Side-chain swaps in a minibinder against an AraC family regulator

The target was an AraC family transcriptional regulator from Gracilibacillus, or possibly one domain of it: MSNYKILEKDAFRFIGFKTKLEGSVNIHAEEFSSQKTEFFKGIIHDGKMALLQPLSESKYGYGVVTTDKKTAYYYAGVRTTQKGIAGTEEVLFSGGKYLVLSDEGGLSRLAFDKLENQAFNQILTNDFEYTYNGKPIAEVLLNGNPADAEVEVWIPIE

The starting design was a 65-residue minibinder: MTKEEVEKALKNYRKLKKEYREIKKQPKSEENEKELKLLSNVLAEWKYWLKFFYGDEVDESDLDD

Here is the predicted structure of the unmutated complex.
Amino acid sequence: MSNYKILEKDAFRFIGFKTKLEGSVNIHAEEFSSQKTEFFKGIIHDGKMALLQPLSESKYGYGVVTTDKKTAYYYAGVRTTQKGIAGTEEVLFSGGKYLVLSDEGGLSRLAFDKLENQAFNQILTNDFEYTYNGKPIAEVLLNGNPADAEVEVWIPIE
Amino acid sequence: MTKEEVEKALKNYRKLKKEYREIKKQPKSEENEKELKLLSNVLAEWKYWLKFFYGDEVDESDLDD
Repeated sequence: MSNYKILEKDAFRFIGFKTKLEGSVNIHAEEFSSQKTEFFKGIIHDGKMALLQPLSESKYGYGVVTTDKKTAYYYAGVRTTQKGIAGTEEVLFSGGKYLVLSDEGGLSRLAFDKLENQAFNQILTNDFEYTYNGKPIAEVLLNGNPADAEVEVWIPIE
Repeated sequence: MTKEEVEKALKNYRKLKKEYREIKKQPKSEENEKELKLLSNVLAEWKYWLKFFYGDEVDESDLDD
């Protein structure tokens, strides 16, 4: 049984450093996995995580995917109402319905990839009541153990 | 965040780094190089989360090399 819920969420604000994802127009493309991990590596190497961490207003970790239908983008950042810092961009999550998938155990990056694949290839099919509305997707790490991770993926639907 | 939570997360990180180092000692092969790349990327993303969640409680020597 797929571990998902349909939940109403309030709007919230995220800021983060942005990178372009290459090689596919599909927001859930498998080739994005290594690009996301390489991006986090760069954020650490450049000292940028230390700039983000003090701004976080959530106990959870957030990665964000957006699309303009031609290009997918990934963000490393924080949920915050505070003003952004140089090099960061604002992403606004609308209030409304979200498909929320969850998983626990294992490596967080692989769990996020699995849940995104399940969402787009098994749940959000032509027979499903709702569709992805093209707005930002959140990858949420709920605990501080990315090797035995508790994760959620939040997909806005209409 | 408790010191117990930090130590549990670091234990898992050190275990994965040990696996990476053991594979790196083996003869080069296409299979080993692919696994090393995956583990390297996972370790890098994991380092980000450990520093994000635990900040100054994480010793750099525990995360590097």

The binder's second helix lay across a largely hydrophobic site formed by the target's helical F40, I44 and M49 and strand residues G61, Y62 and L141. The target's L107–R109 segment and N143–A147 loop bordered it. All structures and binding outcomes here were computed, not measured. Each mutant was compared with the reference, the best design up to that point.

1. K51F replaced a binder lysine that only grazed target I44, M49 and Q53. Of the two, mutant and reference, neither was predicted to be the better binder. The mutant could not be placed reliably, so whether the ring reached those residues was unclear.

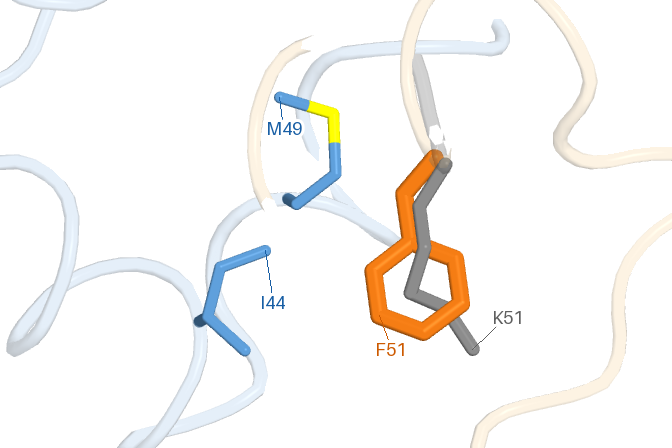
K51F beside target I44 and M49, with the old side chain gray, the new one orange and target residues blue. Here and below, any dashes link polar atoms that lie close in one sampled model; the description keeps to bonds found in a majority of the models.

2. E45W removed a glutamate that lay against target T37 and F40 and formed a salt bridge with R109. Predicted binding deteriorated. No dependable pose emerged, but an indole cannot replace the charge and may have been too bulky here.

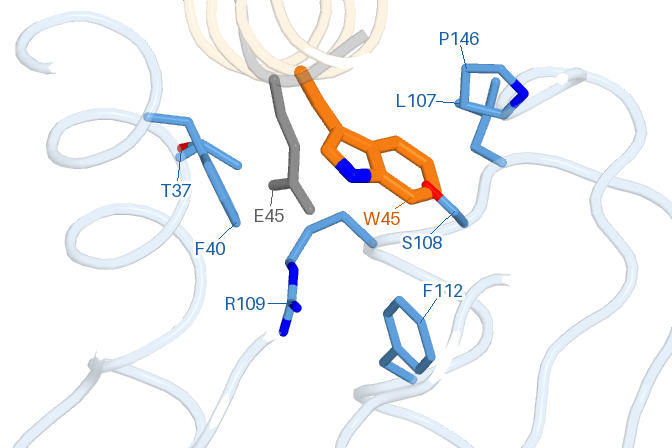
E45W laid onto the reference pose, near target T37, F40 and R109.

3. F53Y added a hydroxyl to a ring nestled among target Y60, G61, L141, N143 and G144. The mutant was predicted to bind less strongly. Its placement was uncertain; perhaps the pocket offered the hydroxyl neither room nor a partner.

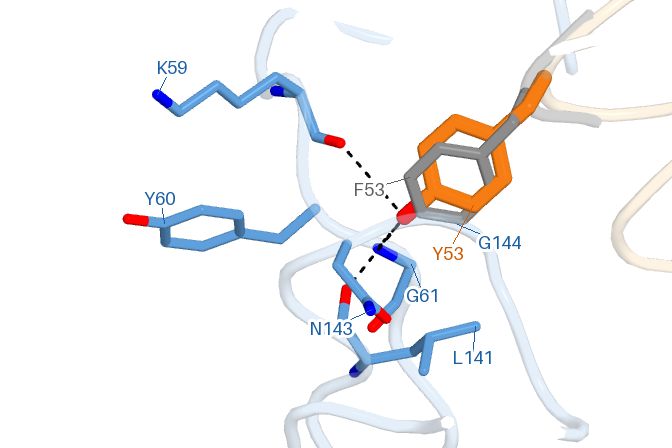
F53Y among target Y60, G61, L141 and G144.

4. E45W+F52M combined the tryptophan swap with loss of a ring touching target M49, Q53, S56, G61 and V78. My read of the prediction was a probable loss in affinity. The pose was unresolved, and since E45W had already fared badly alone, little could be said about the methionine.

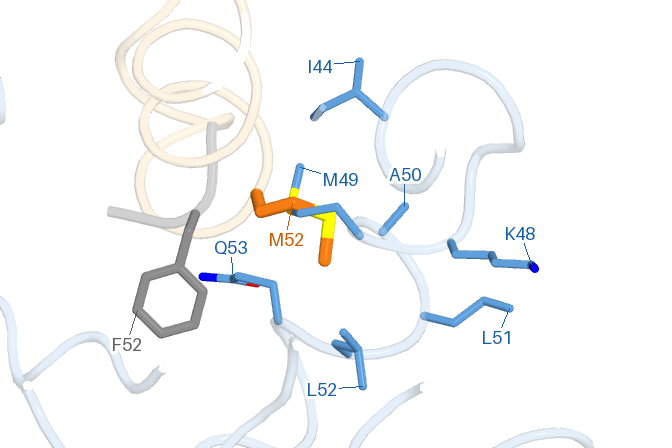
F52M laid onto the reference pose, near target M49 and Q53.

5. W49T+L50E changed a tryptophan spanning target F40, G61, Y62, L141 and P146, and a leucine skimming G144 and P146. In modelled binding, the mutant was inferior to the reference. It had no trustworthy pose. Losing the indole's broad surface seemed the likelier cause, though the new charge could have contributed.

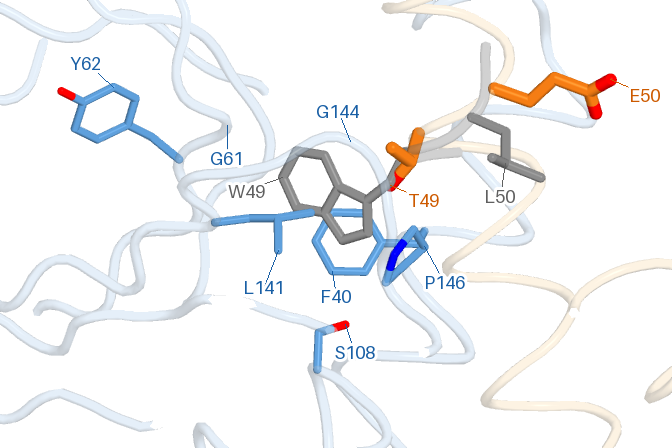
W49T+L50E laid onto the reference pose, near target F40, Y62, L141 and P146.

6. F53Y+Y54F added a hydroxyl in the target's Y60/L141 pocket and removed one from the tyrosine that hydrogen-bonded to the backbone of target G144. Predicted affinity came out lower. With no reliable pose, and F53Y unfavorable by itself, the value of that hydrogen bond stayed unknown.

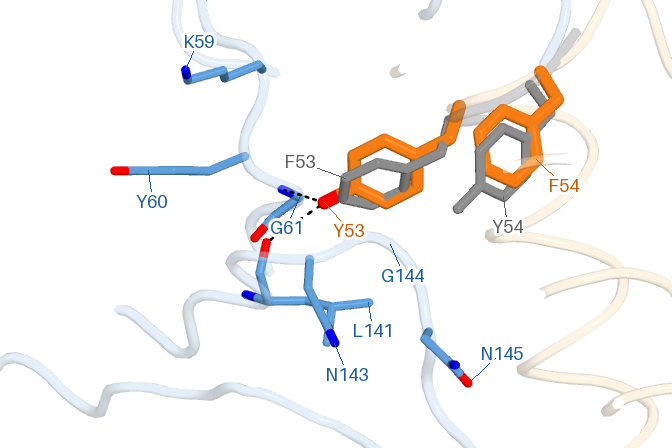
F53Y+Y54F near target Y60, L141 and G144.

7. S40Y+Y54P enlarged a serine that brushed target K41 and put proline in place of the tyrosine resting on target G144. Of the two designs, the reference was the better predicted binder. The mutant's position was ill defined. Proline gives up the ring and can distort a helix, but the swaps were not separated.

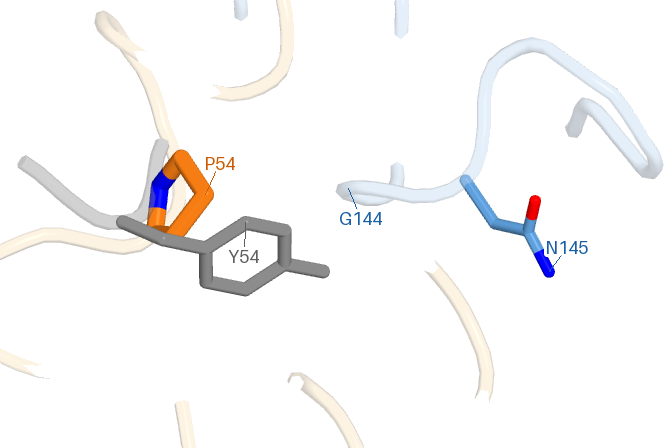
Y54P laid onto the reference pose, beside target G144 and N145.

8. E45Q+Y48H neutralized the partner of target R109 and altered a tyrosine lying on target F40, I43, I44, M49 and A76. Computed binding weakened. There was no firm pose to inspect; either the lost charge or a smaller, more polar ring on that greasy patch could have been responsible.

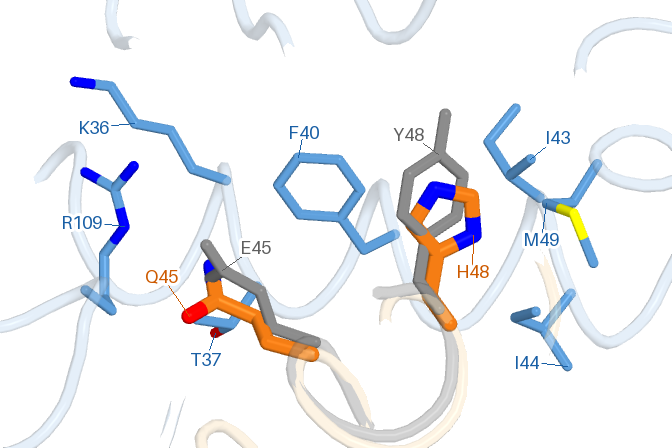
E45Q+Y48H laid onto the reference pose, near target F40, I44, M49 and R109.

9. A44S gave a hydroxyl to an alanine touching target K41. The mutant was expected to bind about as strongly as the reference. Serine kept that contact and added none, suggesting that either small side chain fitted.

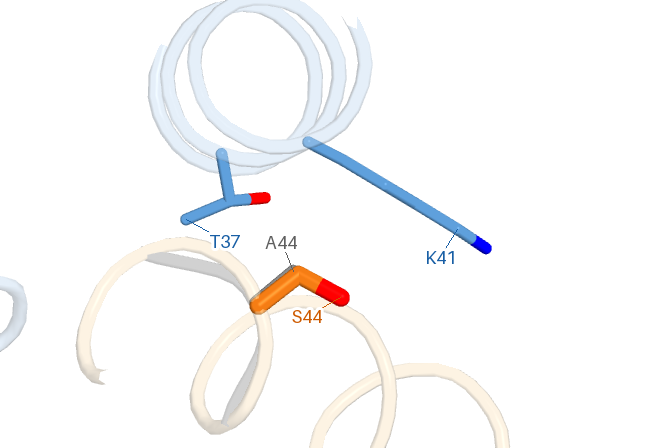
A44S beside target T37 and K41.

10. Y48K+L50N replaced the tyrosine on the target's F40/I44 patch and the leucine at the edge of target P146. I read the computed result as a likely drop in affinity. The complex could not be modelled with confidence. Lysine on a hydrophobic surface was my first suspect, although asparagine is also a poorer helix former than leucine.

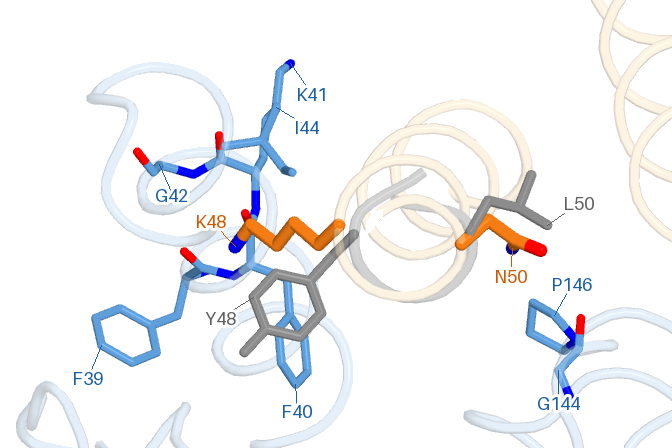
Y48K+L50N laid onto the reference pose, near target F40, I44 and P146.

11. W49L changed only the tryptophan that reached from target F40 to L141 and P146. For binding the target, the prediction put it below the reference. The pose was again uncertain, but leucine is hydrophobic too, so the indole's size and flat shape probably mattered.

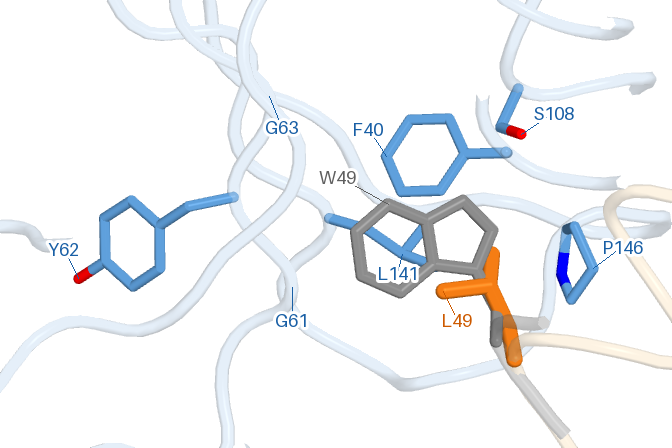
W49L among target F40, G61, Y62, L141 and P146.

12. N12S+W46V shortened an asparagine that hydrogen-bonded to target N145 and touched A147, and a tryptophan lying on target L107, P146 and A147. Predicted affinity turned out far higher, and this became the reference. Binder S12 kept only the target's A147 and V46 only its P146. Binder L16 now reached target L107, while binder Y48 and F52 lost target A76 and S56, respectively. These mostly lost contacts did not explain the gain. Removing bulk may have let the binder seat better, but neither swap was tested alone.

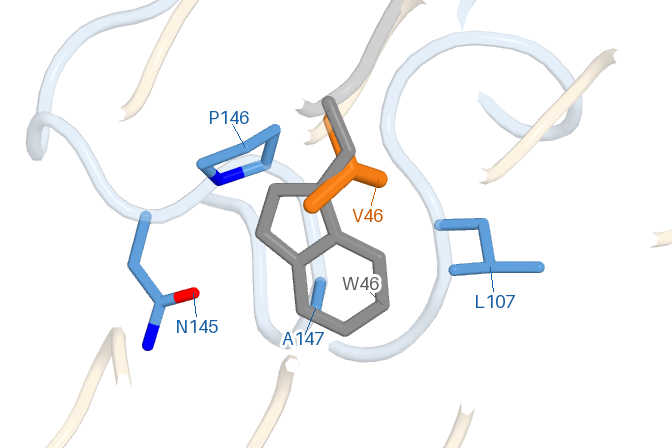
W46V beside target L107, P146 and A147.

13. E45Q+W49I removed both the salt bridge to target R109 and the indole over target F40 and L141. Between mutant and reference, the prediction favored the reference. The binder shifted: Q45 met target I44, I49 retained only target P146, and binder Y48 left target F40. Binder L38 picked up target L107 and R109, apparently too little to compensate.

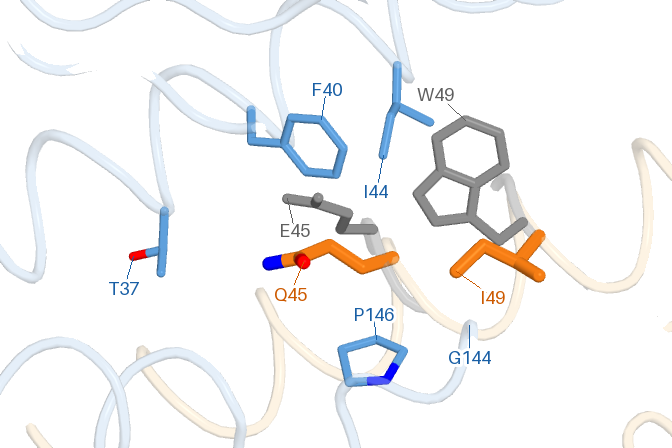
E45Q+W49I near target F40, I44 and P146, with the old binder laid onto the new pose.

14. E45L put a hydrophobic side chain in place of the glutamate paired with target R109. Modelled binding declined. The pose moved, with L45 against target F40, I44 and P146 and binder Y48 again off target F40. Leucine seemed to seek the hydrophobic patch, leaving the binder without its polar anchor.

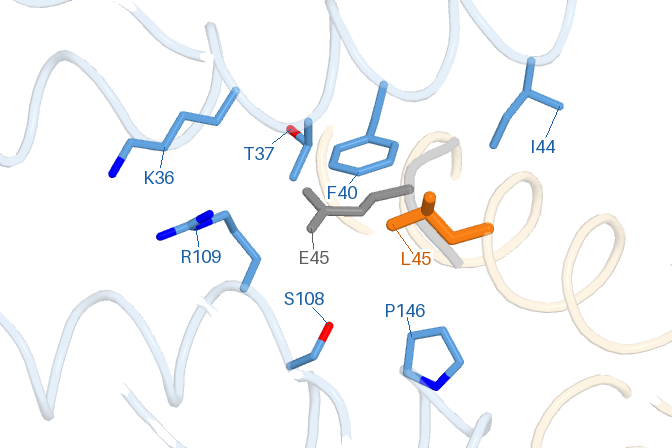
E45L near target F40, I44, R109 and P146.

15. E45D shortened the same glutamate, which touched target T37, F40 and R109, by one methylene. The mutant was predicted to bind more strongly and became the reference. The salt bridge was gone, but D45 still touched target R109 and hydrogen-bonded to its backbone and to target S108. Binder N41 gained hydrogen bonds to target S33 and T37, and binder V42 reached target L110, though binder S12 left target A147. The shorter reach probably set the carboxylate neatly against the start of the target's S108 helix, where backbone amides can welcome a negative charge.

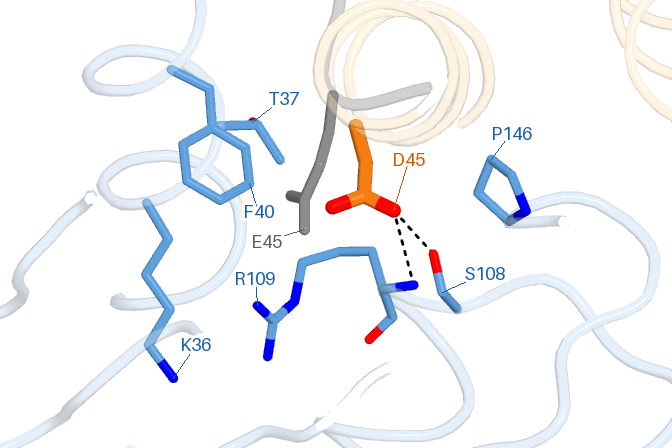
E45D near target T37, S108 and R109.

16. A44I+W49A enlarged the alanine against target T37 and K41 and cut back the tryptophan over target F40 and L141. My reading of the prediction was a large loss in affinity. No convincing pose remained. Emptying the tryptophan's pocket would fit the earlier results at that position, and isoleucine may have added crowding.

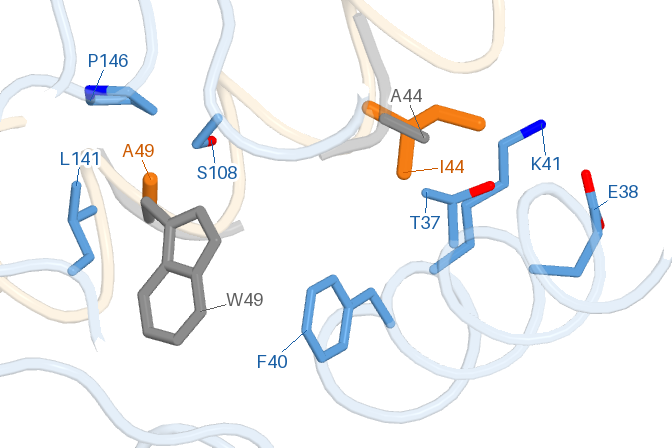
A44I+W49A laid onto the reference pose, near target T37, F40, K41 and L141.

17. A9W placed an indole on the binder's first helix, where alanine had only just reached target N145. In predicted binding, the mutant was far inferior to the reference. W9 lay against target G144, N145 and P146 and hydrogen-bonded to N145. Binder S40 gained a hydrogen bond to target K41, but binder N41 lost its bond to target S33 and binder K51 left target I44. The contacts hardly explained so large a fall; the indole may have propped the binder away from its best seat.

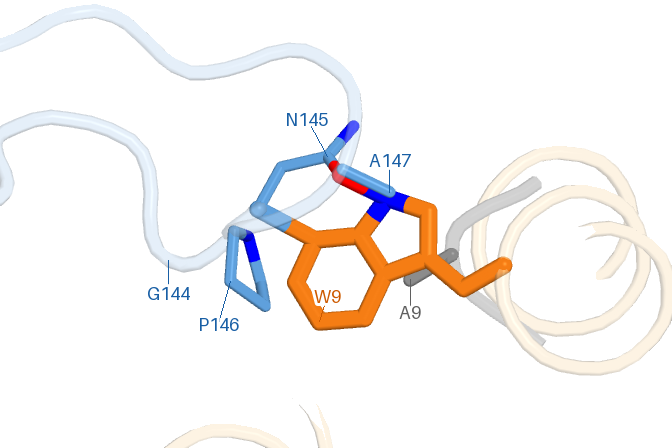
A9W beside target G144, N145 and P146.

The best design carried N12S+E45D+W46V, had a confidently modelled interface and was predicted to bind far better than the start: MTKEEVEKALKSYRKLKKEYREIKKQPKSEENEKELKLLSNVLADVKYWLKFFYGDEVDESDLDD

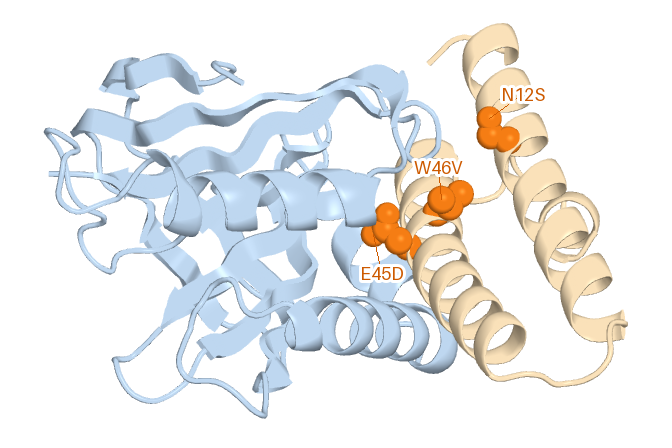
The final complex, with the target pale blue, the binder pale orange and side chains that differ from the start as orange spheres.

For this target, the predictions favored an aromatic core on the binder's second helix. Binder W49 spanned target F40, Y62, L141 and P146, and every mutant lacking it fared worse. Binder F53 was preferred to tyrosine beside target Y60 and L141. Binder Y48 covered target F40 and I44, F52 met target M49 and V78, and Y54 held target G144, though these positions were changed only in pairs.

At the border, the predictions favored a short acid at binder position 45, facing target S108 and R109, with binder N41 hydrogen-bonding nearby. Small residues suited binder position 44, and the smaller S12 and V46 were favored together beside the target's P146 loop. They argued against hydrophobic side chains at binder position 45, shrinking W49, and tryptophan at position 9, even though it added contacts.